The binder covers a largely helical face of its target, a helix-turn-helix type 11 domain-containing protein. Nonpolar and basic side chains share this surface, which is bordered by a loop rich in acidic residues.

Target sequence: MAEKLTKDTLAAITQEVVKIEAMKGKERKRERRSWKLRNTTLLLKKYQMLREHCEGVIPKLTEYENSIFDPEELNLESLMKYKARTKEMLDYFDLMFSSYCQYCHNQGPMAERRFNIIRQLYVFENSNENKSKNDLAAFYNIDSRTVDRDIKKASEELSIFLFGIDSLDDLSHVLFLS

The starting design is a three-helix minibinder of 63 residues: MSEEERLREAVRELVEAIENGDFESAEELVDRAVEEAREGGGSEFMAETLLFLLVHLQFNSMQ

Backbone model:
């Protein structure tokens, strides 16, 4: 209220322009965050399936030219190119997942619980050892809604490790979480 | 319908779902293809192609 009286004329037009630009910036950040979370969730859910189908000898991506995606070229060579790219991404995922593990360890027991929930649900080295959400709820003596909140929080944090920090807002989220 | 034609049709469905932001349908299509291949009723090549295309297409989508 105090600033309203002193800035009426200057603020009328400028205030509306600033508000519009802030809303556009906020929308772009939300869309980027949504993309990061969606792709983090995809990688978690498909981790075992992708690893199983990347087993064996797969040519490294450097053995192919920079290939342009062409869905009309559906043959073995194209599939091997997609596998090579995905294998590099999974190797990167493993590295960032280990870094996230260390981060959660340094943060304390609640963060460690969240990390271990997503690890046991999605990323166990042997897929036969992956736990269900019900198993994890029973093990930690928490309800299913808490398991879901832990999964969401861990996926959000992991998405920053996987896809980087795009803004000060992302950095504050990672550095100042309690 | 030939195996190649079935694959091309499935890829079109996958691309359309991703372009429309319907990521749940895209994932379900791939999950079905993988399950059918495991049960012996579907093509392993088709299932693998769709699986890796899902990752590639969704990763490059900036909806």
């Amino acid at each position: 209220m105090a600033e309203k009286l002193t800035k009426d004329t200057l603020a009328a037009i400028t205030q509306e322009v600033v508000k519009i630009e802030a809303m556009k910036g906020k929308e772009r950040k939300r869309e980027r965050r949504s993309w990061k979370l969606r792709n983090t969730t995809l990688l978690l859910k498909k981790y075992q399936m992708l690893r199983e189908h990347c087993e064996g000898v797969i040519p490294k991506l450097t053995e192919y030219e920079n290939s342009i995606f062409d869905p009309e070229e559906l043959n073995l060579e194209s599939l091997m190119k997609y596998k090579a790219r995905t294998k590099e991404m999974l190797d990167y995922f493993d590295l960032m997942f280990s870094s996230y593990c260390q981060y959660c360890h340094n943060q304390g027991p609640m963060a460690e619980r969240r990390f271990n929930i997503i690890r046991q649900l999605y990323v166990f080295e042997n897929s036969n050892e992956n736990k269900s959400k019900n198993d994890l709820a029973a093990f930690y003596n928490i309800d299913s809604r808490t398991v879901d909140r832990d999964i969401k929080k861990a996926s959000e944090e992991l998405s920053i490790f996987l896809f980087g920090i795009d803004s000060l807002d992302d950095l504050s989220h990672v550095l100042f979480l309690s | 319908m030939s195996e190649e034609e079935r694959l091309r049709e499935a890829v079109r469905e996958l691309v359309e779902a991703i372009e429309n932001g319907d990521f749940e349908s895209a994932e379900e299509l791939v999950d079905r293809a993988v399950e059918e291949a495991r049960e012996g009723g579907g093509s392993e090549f088709m299932a693998e192609t769709l699986l890796f295309l899902l990752v590639h297409l969704q990763f490059n989508s900036m909806q």

Its third helix lies along the target's helices, its second reaches target Arg38, Leu42, Lys46 and Met49, and its first meets the loop near target Leu74. All structures and binding outcomes here are predicted, not measured. Each candidate is made from, and compared with, the best design so far, called the incumbent.

What is the predicted consequence of T49Y for target engagement?

Result: Probably stronger engagement, and the edit is carried forward. On binder helix 3, Thr49 only grazes target Leu74 and Leu79. Tyrosine lies against target Leu74, Ser78, Leu79 and Tyr82, and hydrogen-bonds to Ser78 and the Glu73 backbone. Its ring plausibly fills space beyond threonine's reach while bringing a hydroxyl to polar partners.

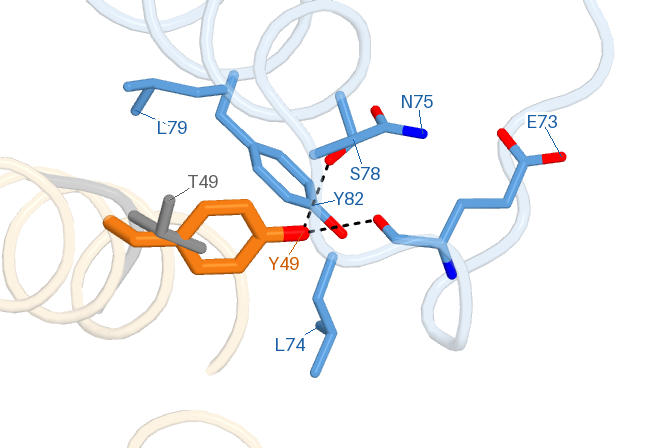
T49Y is shown with target Glu73, Leu74, Ser78, Leu79 and Tyr82, with the old side chain gray, the new one orange and target residues blue. Each close-up shows one of several predicted models, with close polar atoms joined by dashes; some don't hold up in repeat predictions, and the text doesn't count them.

Is the candidate with R8E and L53V expected to bind better than the incumbent?

Result: No, it is predicted to be far poorer. Binder position 8, on helix 1, still meets target Leu74, and position 53, on helix 3, still meets target Tyr82. However, binder Leu7 loses target Leu74, and binder Tyr49 loses target Tyr82. Either the charge reversal or the shorter valine could unsettle this packing.

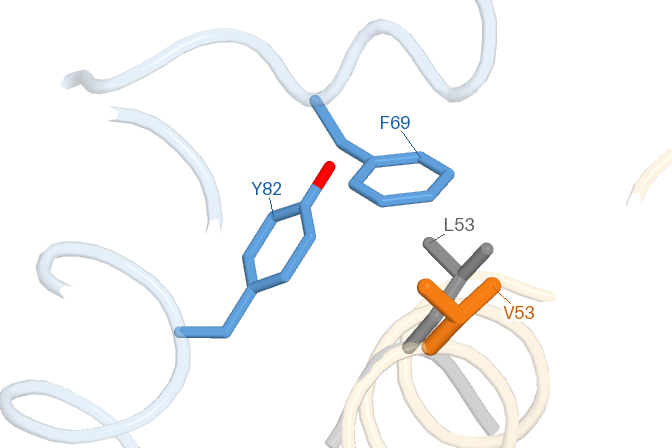
L53V is shown with target Phe69 and Tyr82.

Would E19R, E24D and Y49T together help or hurt the interaction?

Result: Hurt, and badly, by the prediction. Of the tyrosine's partners, binder Thr49 keeps only target Leu79, and the binder moves. Its Arg19, on helix 1, just brushes target Glu73, while position 24, on helix 2, has no lasting contact before or after. Losing the tyrosine's hydrogen bonds may contribute, but that edit is not isolated.

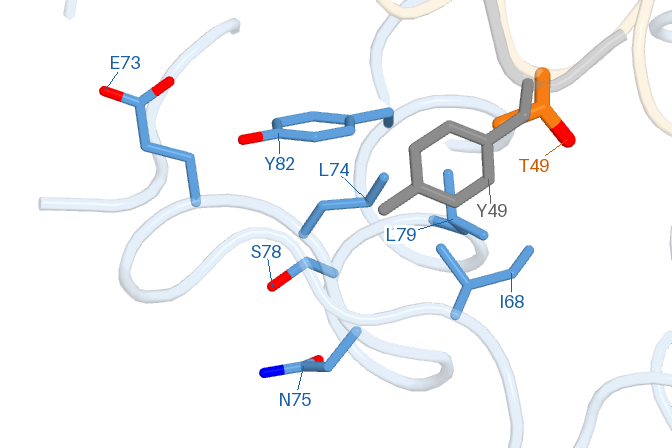
Y49T is shown with target Glu73, Leu74, Ser78, Leu79 and Tyr82.

Which better describes the candidate with E44F and F52Y: a stronger predicted binder than the incumbent, or a weaker one?

Result: A much weaker one in the model. On binder helix 3, Phe52 nestles among target Leu50, His53, Cys54, Leu79, Tyr82, Lys83 and Thr86. Tyrosine retains only Tyr82 and Lys83, suggesting that this pocket accommodates an added hydroxyl poorly. The accompanying edit, which removes binder Glu44's faint contact with target His53, may share the blame.

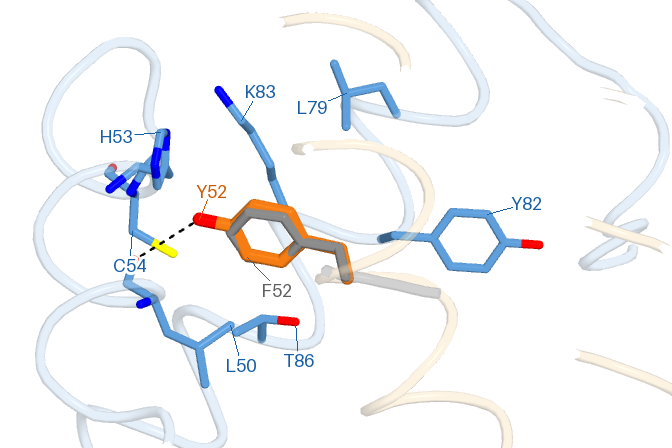
F52Y is shown among target Leu50, His53, Cys54, Tyr82 and Lys83.

What does F45M do to predicted target engagement?

Result: It probably weakens engagement. Phe45, on binder helix 3, rests against target Asn75, Leu76 and Leu79. Methionine finds no lasting partner, the binder shifts, and its Tyr49 loses the hydrogen bond to target Ser78. A flat, rigid ring seems to suit this patch better than a flexible nonpolar chain.

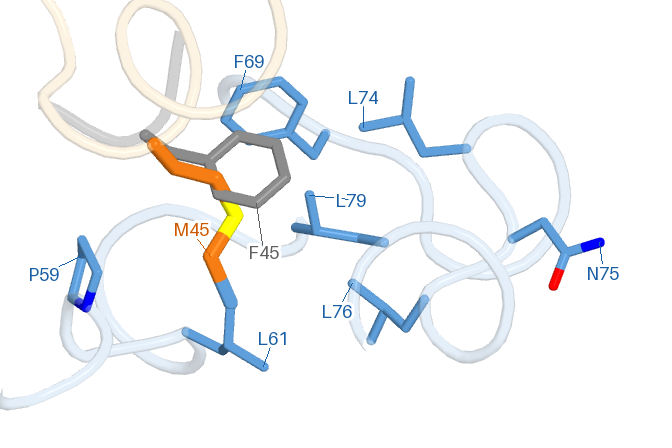
F45M is shown with target Leu74, Asn75, Leu76 and Leu79.

Do R8L and F23L make a better predicted binder than the incumbent?

Result: No, the model gives a far poorer one. Binder Leu23, on helix 2, keeps phenylalanine's contact with target Arg38, but binder position 8 trades target Leu74 for Ala12 and Ile13. Binder Leu7 and Val11 also leave target Leu74, so the cost may come from helix 1 settling away from the loop.

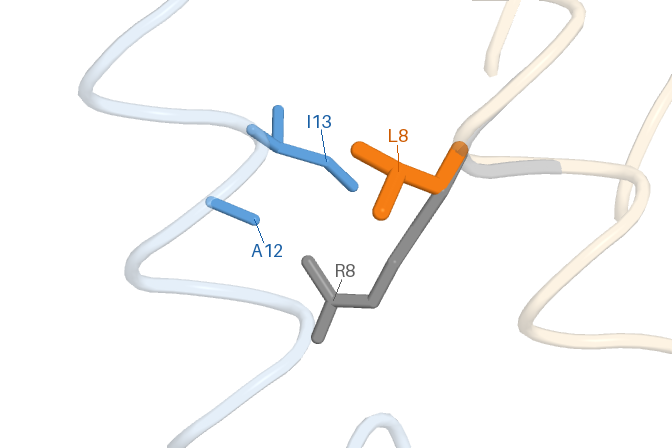
R8L is shown with target Ala12 and Ile13, with the old binder overlaid on the new pose.

Would E48R with Q58F help or hurt the interaction?

Result: The pair is predicted to hurt greatly. Both sit on binder helix 3. Arg48 keeps target His53 but gives up glutamate's contact with Leu79 and its salt bridge to Lys83, as a charge reversal would suggest. Binder Phe58 still lies against target Arg38 and Leu42 but lacks glutamine's hydrogen bond to the Arg38 backbone. The binder shifts, and either loss could matter.

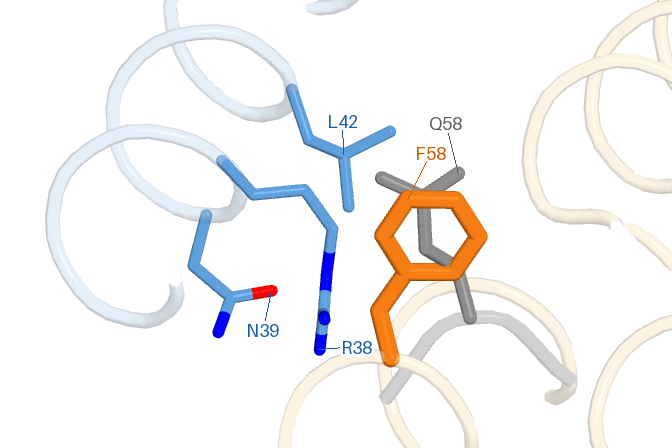
Q58F is shown with target Arg38, Asn39 and Leu42.

Is the candidate with F23E, R38W and N60F modelled as stronger or weaker than the incumbent?

Result: Far weaker, in the prediction. Binder Glu23 gains a salt bridge to target Arg38, and binder position 60, on helix 3, exchanges target Phe176 for Arg85 and Met89. Trp38, on binder helix 2, finds no stable partner. The binder repositions and loses hydrogen bonds from its Tyr49 and Gln58, which may outweigh the new charge pair.

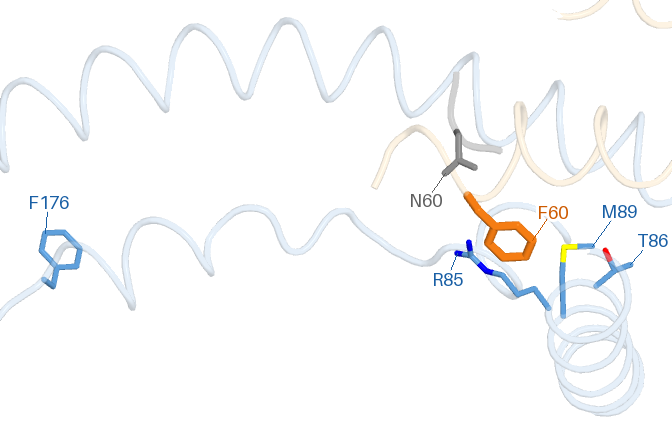
N60F is shown with target Arg85, Thr86, Met89 and Phe176.

What is the predicted consequence of combining L7A, R38L and F52W?

Result: Probably much weaker engagement. Binder Trp52 touches the same pocket residues as phenylalanine. Binder Ala7 scarcely reaches target Leu74, which leucine covers, and binder Leu38 loses arginine's slight contact with target Met49. Thinner packing on the loop or crowding in the pocket could be responsible; the contacts do not decide.

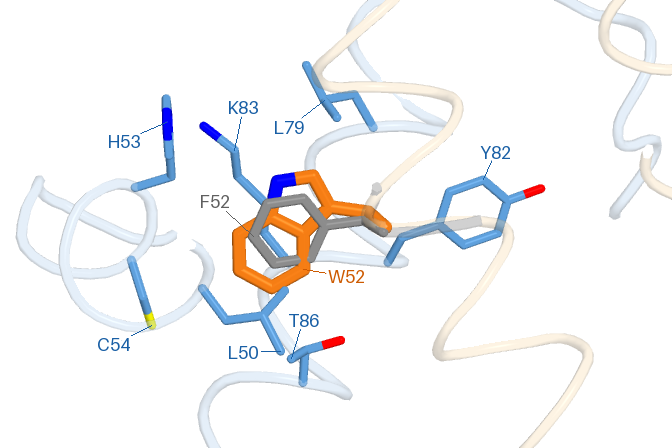
F52W is shown among target Leu50, His53, Leu79, Tyr82 and Lys83.

Is the version with R38K and F52W expected to outperform the incumbent?

Result: No, it is predicted to bind far more poorly. The model cannot place it reliably, so no contacts explain the result. Since R38K preserves charge at a marginal contact, suspicion falls on the bulkier tryptophan, although F52W is not tested alone.

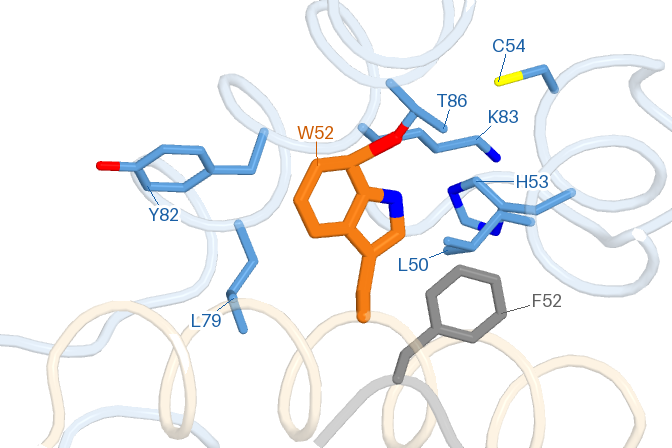
F52W is shown with target Leu50, Cys54, Tyr82 and Thr86.

Would L51R help or hurt the interaction with the target?

Result: Hurt severely, according to the model. Leu51, on binder helix 3, sits against target Lys46, Met49 and Leu50. With arginine, no dependable bound arrangement emerges. A likely reason is that the edit puts a positive charge on a nonpolar patch, beside a lysine.

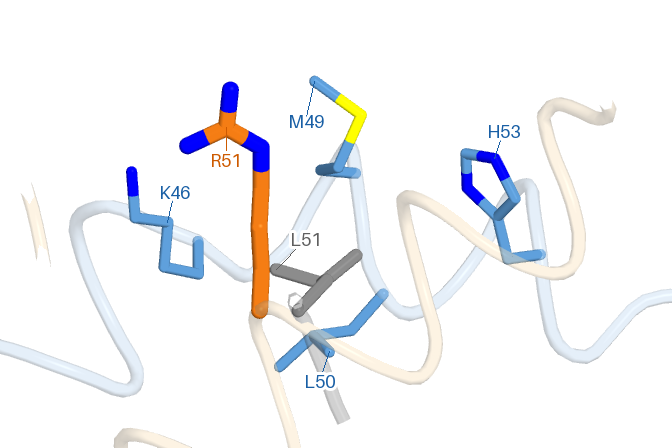
L51R is overlaid on the earlier design's pose, with target Lys46, Met49, Leu50 and His53.

Do F23Q and E27K give a stronger predicted binder, or a weaker one?

Result: A far weaker one is predicted, and its placement is uncertain. On the incumbent's helix 2, Phe23 leans on target Arg38, and binder Glu27 skims target Leu42 and Lys45. Removing the ring or adding positive charge near this basic stretch could each be costly.

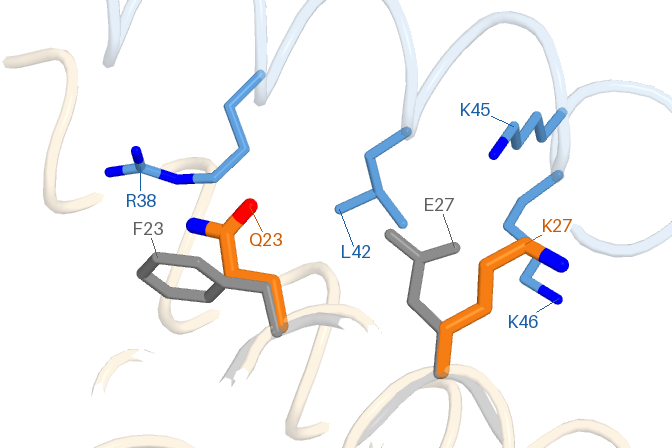
F23Q and E27K are overlaid on the earlier design's pose, with target Arg38, Leu42, Lys45 and Lys46.

How are E4R, Q58S and F59M expected to affect target engagement?

Result: They probably strengthen it, and all three join T49Y in the incumbent. Binder Ser58 hydrogen-bonds to target Arg38 and Asn39, whereas glutamine bonds only to the Arg38 backbone. Binder Met59 keeps phenylalanine's packing against target Trp35, Asn39, Leu43, Met89 and Phe163, though a hydrogen bond to Trp35 goes. Arg4, on binder helix 1, has no lasting contact, and binder Tyr49 loses its bond to target Ser78. Serine's polar fit is a plausible explanation, but the credit belongs to the set.

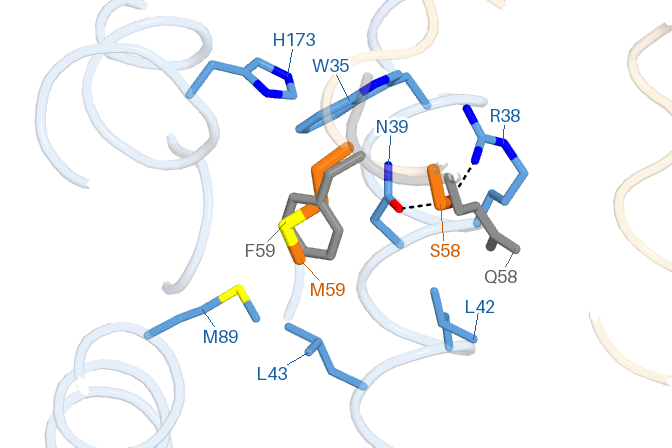
Q58S and F59M are shown with target Trp35, Arg38, Asn39, Leu43 and Met89.

Is the D31N candidate a better predicted binder than the incumbent?

Result: No, they are modelled as on par, and the incumbent stays. On binder helix 2, Asp31 forms a salt bridge with target Lys46. Neutral asparagine hydrogen-bonds to the same lysine, apparently an adequate substitute.

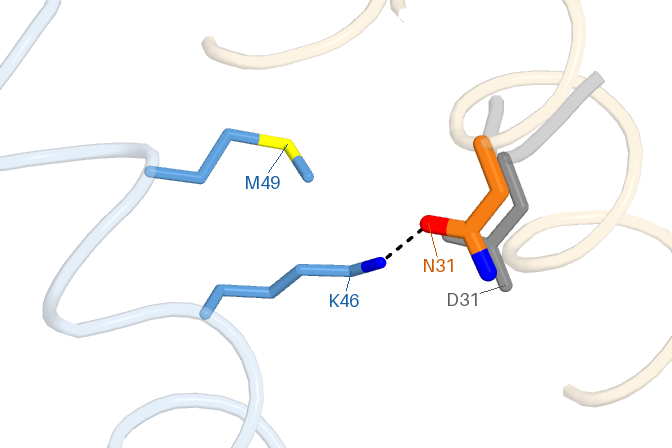
D31N is shown with target Lys46 and Met49.

Would R4E with Y49T help or hurt the interaction?

Result: Neither, really, in the prediction, so the binder keeps Arg4 and Tyr49. Neither residue at position 4 holds a target contact. In this incumbent, Tyr49 rests only on target Leu79, so threonine, which grazes target Leu74 and Leu79, may give up little. The tyrosine's value seems to depend on the surrounding design.

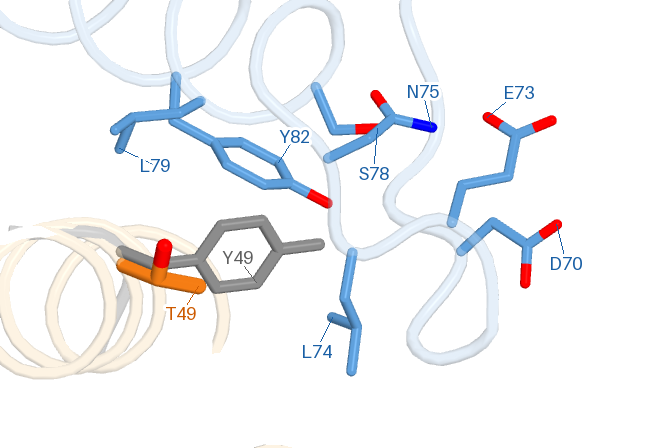
Y49T is shown with target Leu74, Ser78, Leu79 and Tyr82.

Which describes the candidate with E27N, V34E and E48F: stronger predicted binding, or weaker?

Result: Much weaker predicted binding. Binder position 27 trades packing on target Leu42 for a hydrogen bond from its backbone to target Lys46. Glu34, on binder helix 2, keeps valine's contact with target Met49 and bonds to His53, but approaches the like-charged target Glu52. Binder Phe48 touches target Lys83 but cannot form glutamate's salt bridge. Poorer charge pairing may outweigh the added contacts.

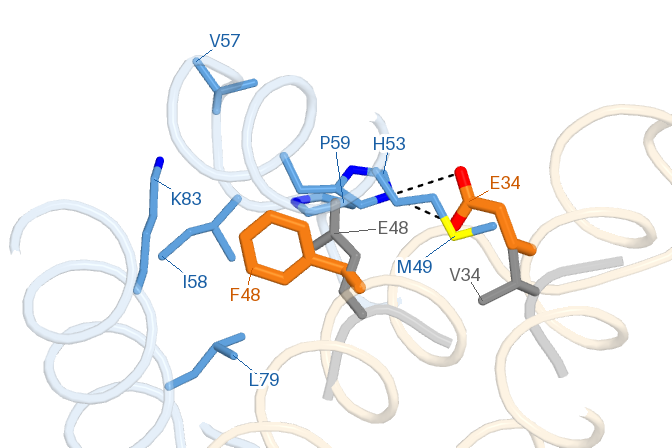
V34E and E48F are shown with target Met49, His53, Leu79 and Lys83.

What is the predicted consequence of A47F and M62P for target engagement?

Result: Probably stronger engagement, and both edits are kept. Neither original residue holds a target contact in the incumbent. Phe47, on binder helix 3, now lies against target His53, while Pro62, in the binder's tail, lightly touches target Trp35. Binder Arg4 and Val15 also gain target Leu74 and Pro71, respectively. Added aromatic packing and a stiffer tail could both contribute.

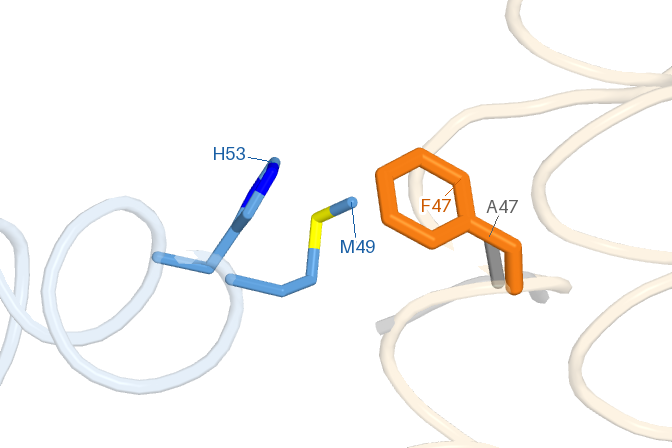
A47F is shown with target Met49 and His53.

This last candidate is the best overall. It carries E4R, A47F, T49Y, Q58S, F59M and M62P, and is predicted to bind far better than the starting design, with a confidently modelled interface.

Final sequence: MSERERLREAVRELVEAIENGDFESAEELVDRAVEEAREGGGSEFMFEYLLFLLVHLSMNSPQ

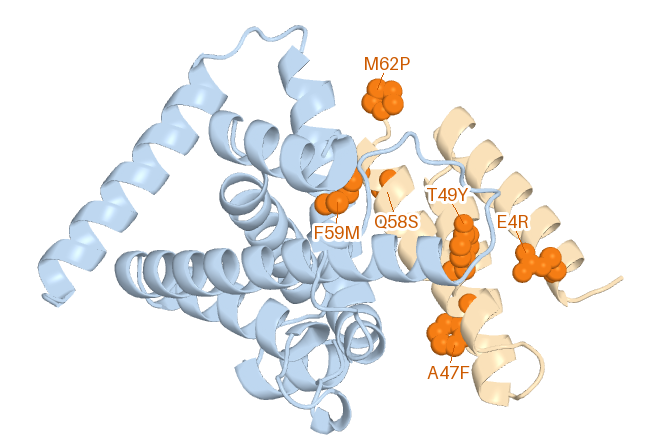
The final complex is shown with the target pale blue, the binder pale orange and side chains that differ from the start as orange spheres.

The predictions favor a binder whose third helix presents a fitted nonpolar face: phenylalanine at 45 against target Leu79, leucine at 51 against target Met49 and Leu50, and phenylalanine at 52 in the pocket lined by target Leu50 and Tyr82. Tyrosine at binder position 49 is favored where it can also hydrogen-bond to the target's loop. Binder Phe47 beside target His53, Ser58 beside target Arg38 and Asn39, and Met59 against target Leu43 and Met89 also belong to the favored design, though each arrives with other edits.

Around this core, the models favor complementary charges. Binder Glu48 pairs with target Lys83, and binder Asp31 with target Lys46, where asparagine serves about equally. On helix 1, binder Arg8 and Arg12 pair with target Glu72, while binder Leu7, Val11 and Val15 cover target Leu74 and Pro71.

The predictions argue most directly against methionine at binder position 45 and arginine at 51. Less certainly, because the edits come in groups, they argue against enlarging binder Phe52, replacing binder Phe23, Arg8 or Glu48, and placing an acidic side chain beside target Glu52.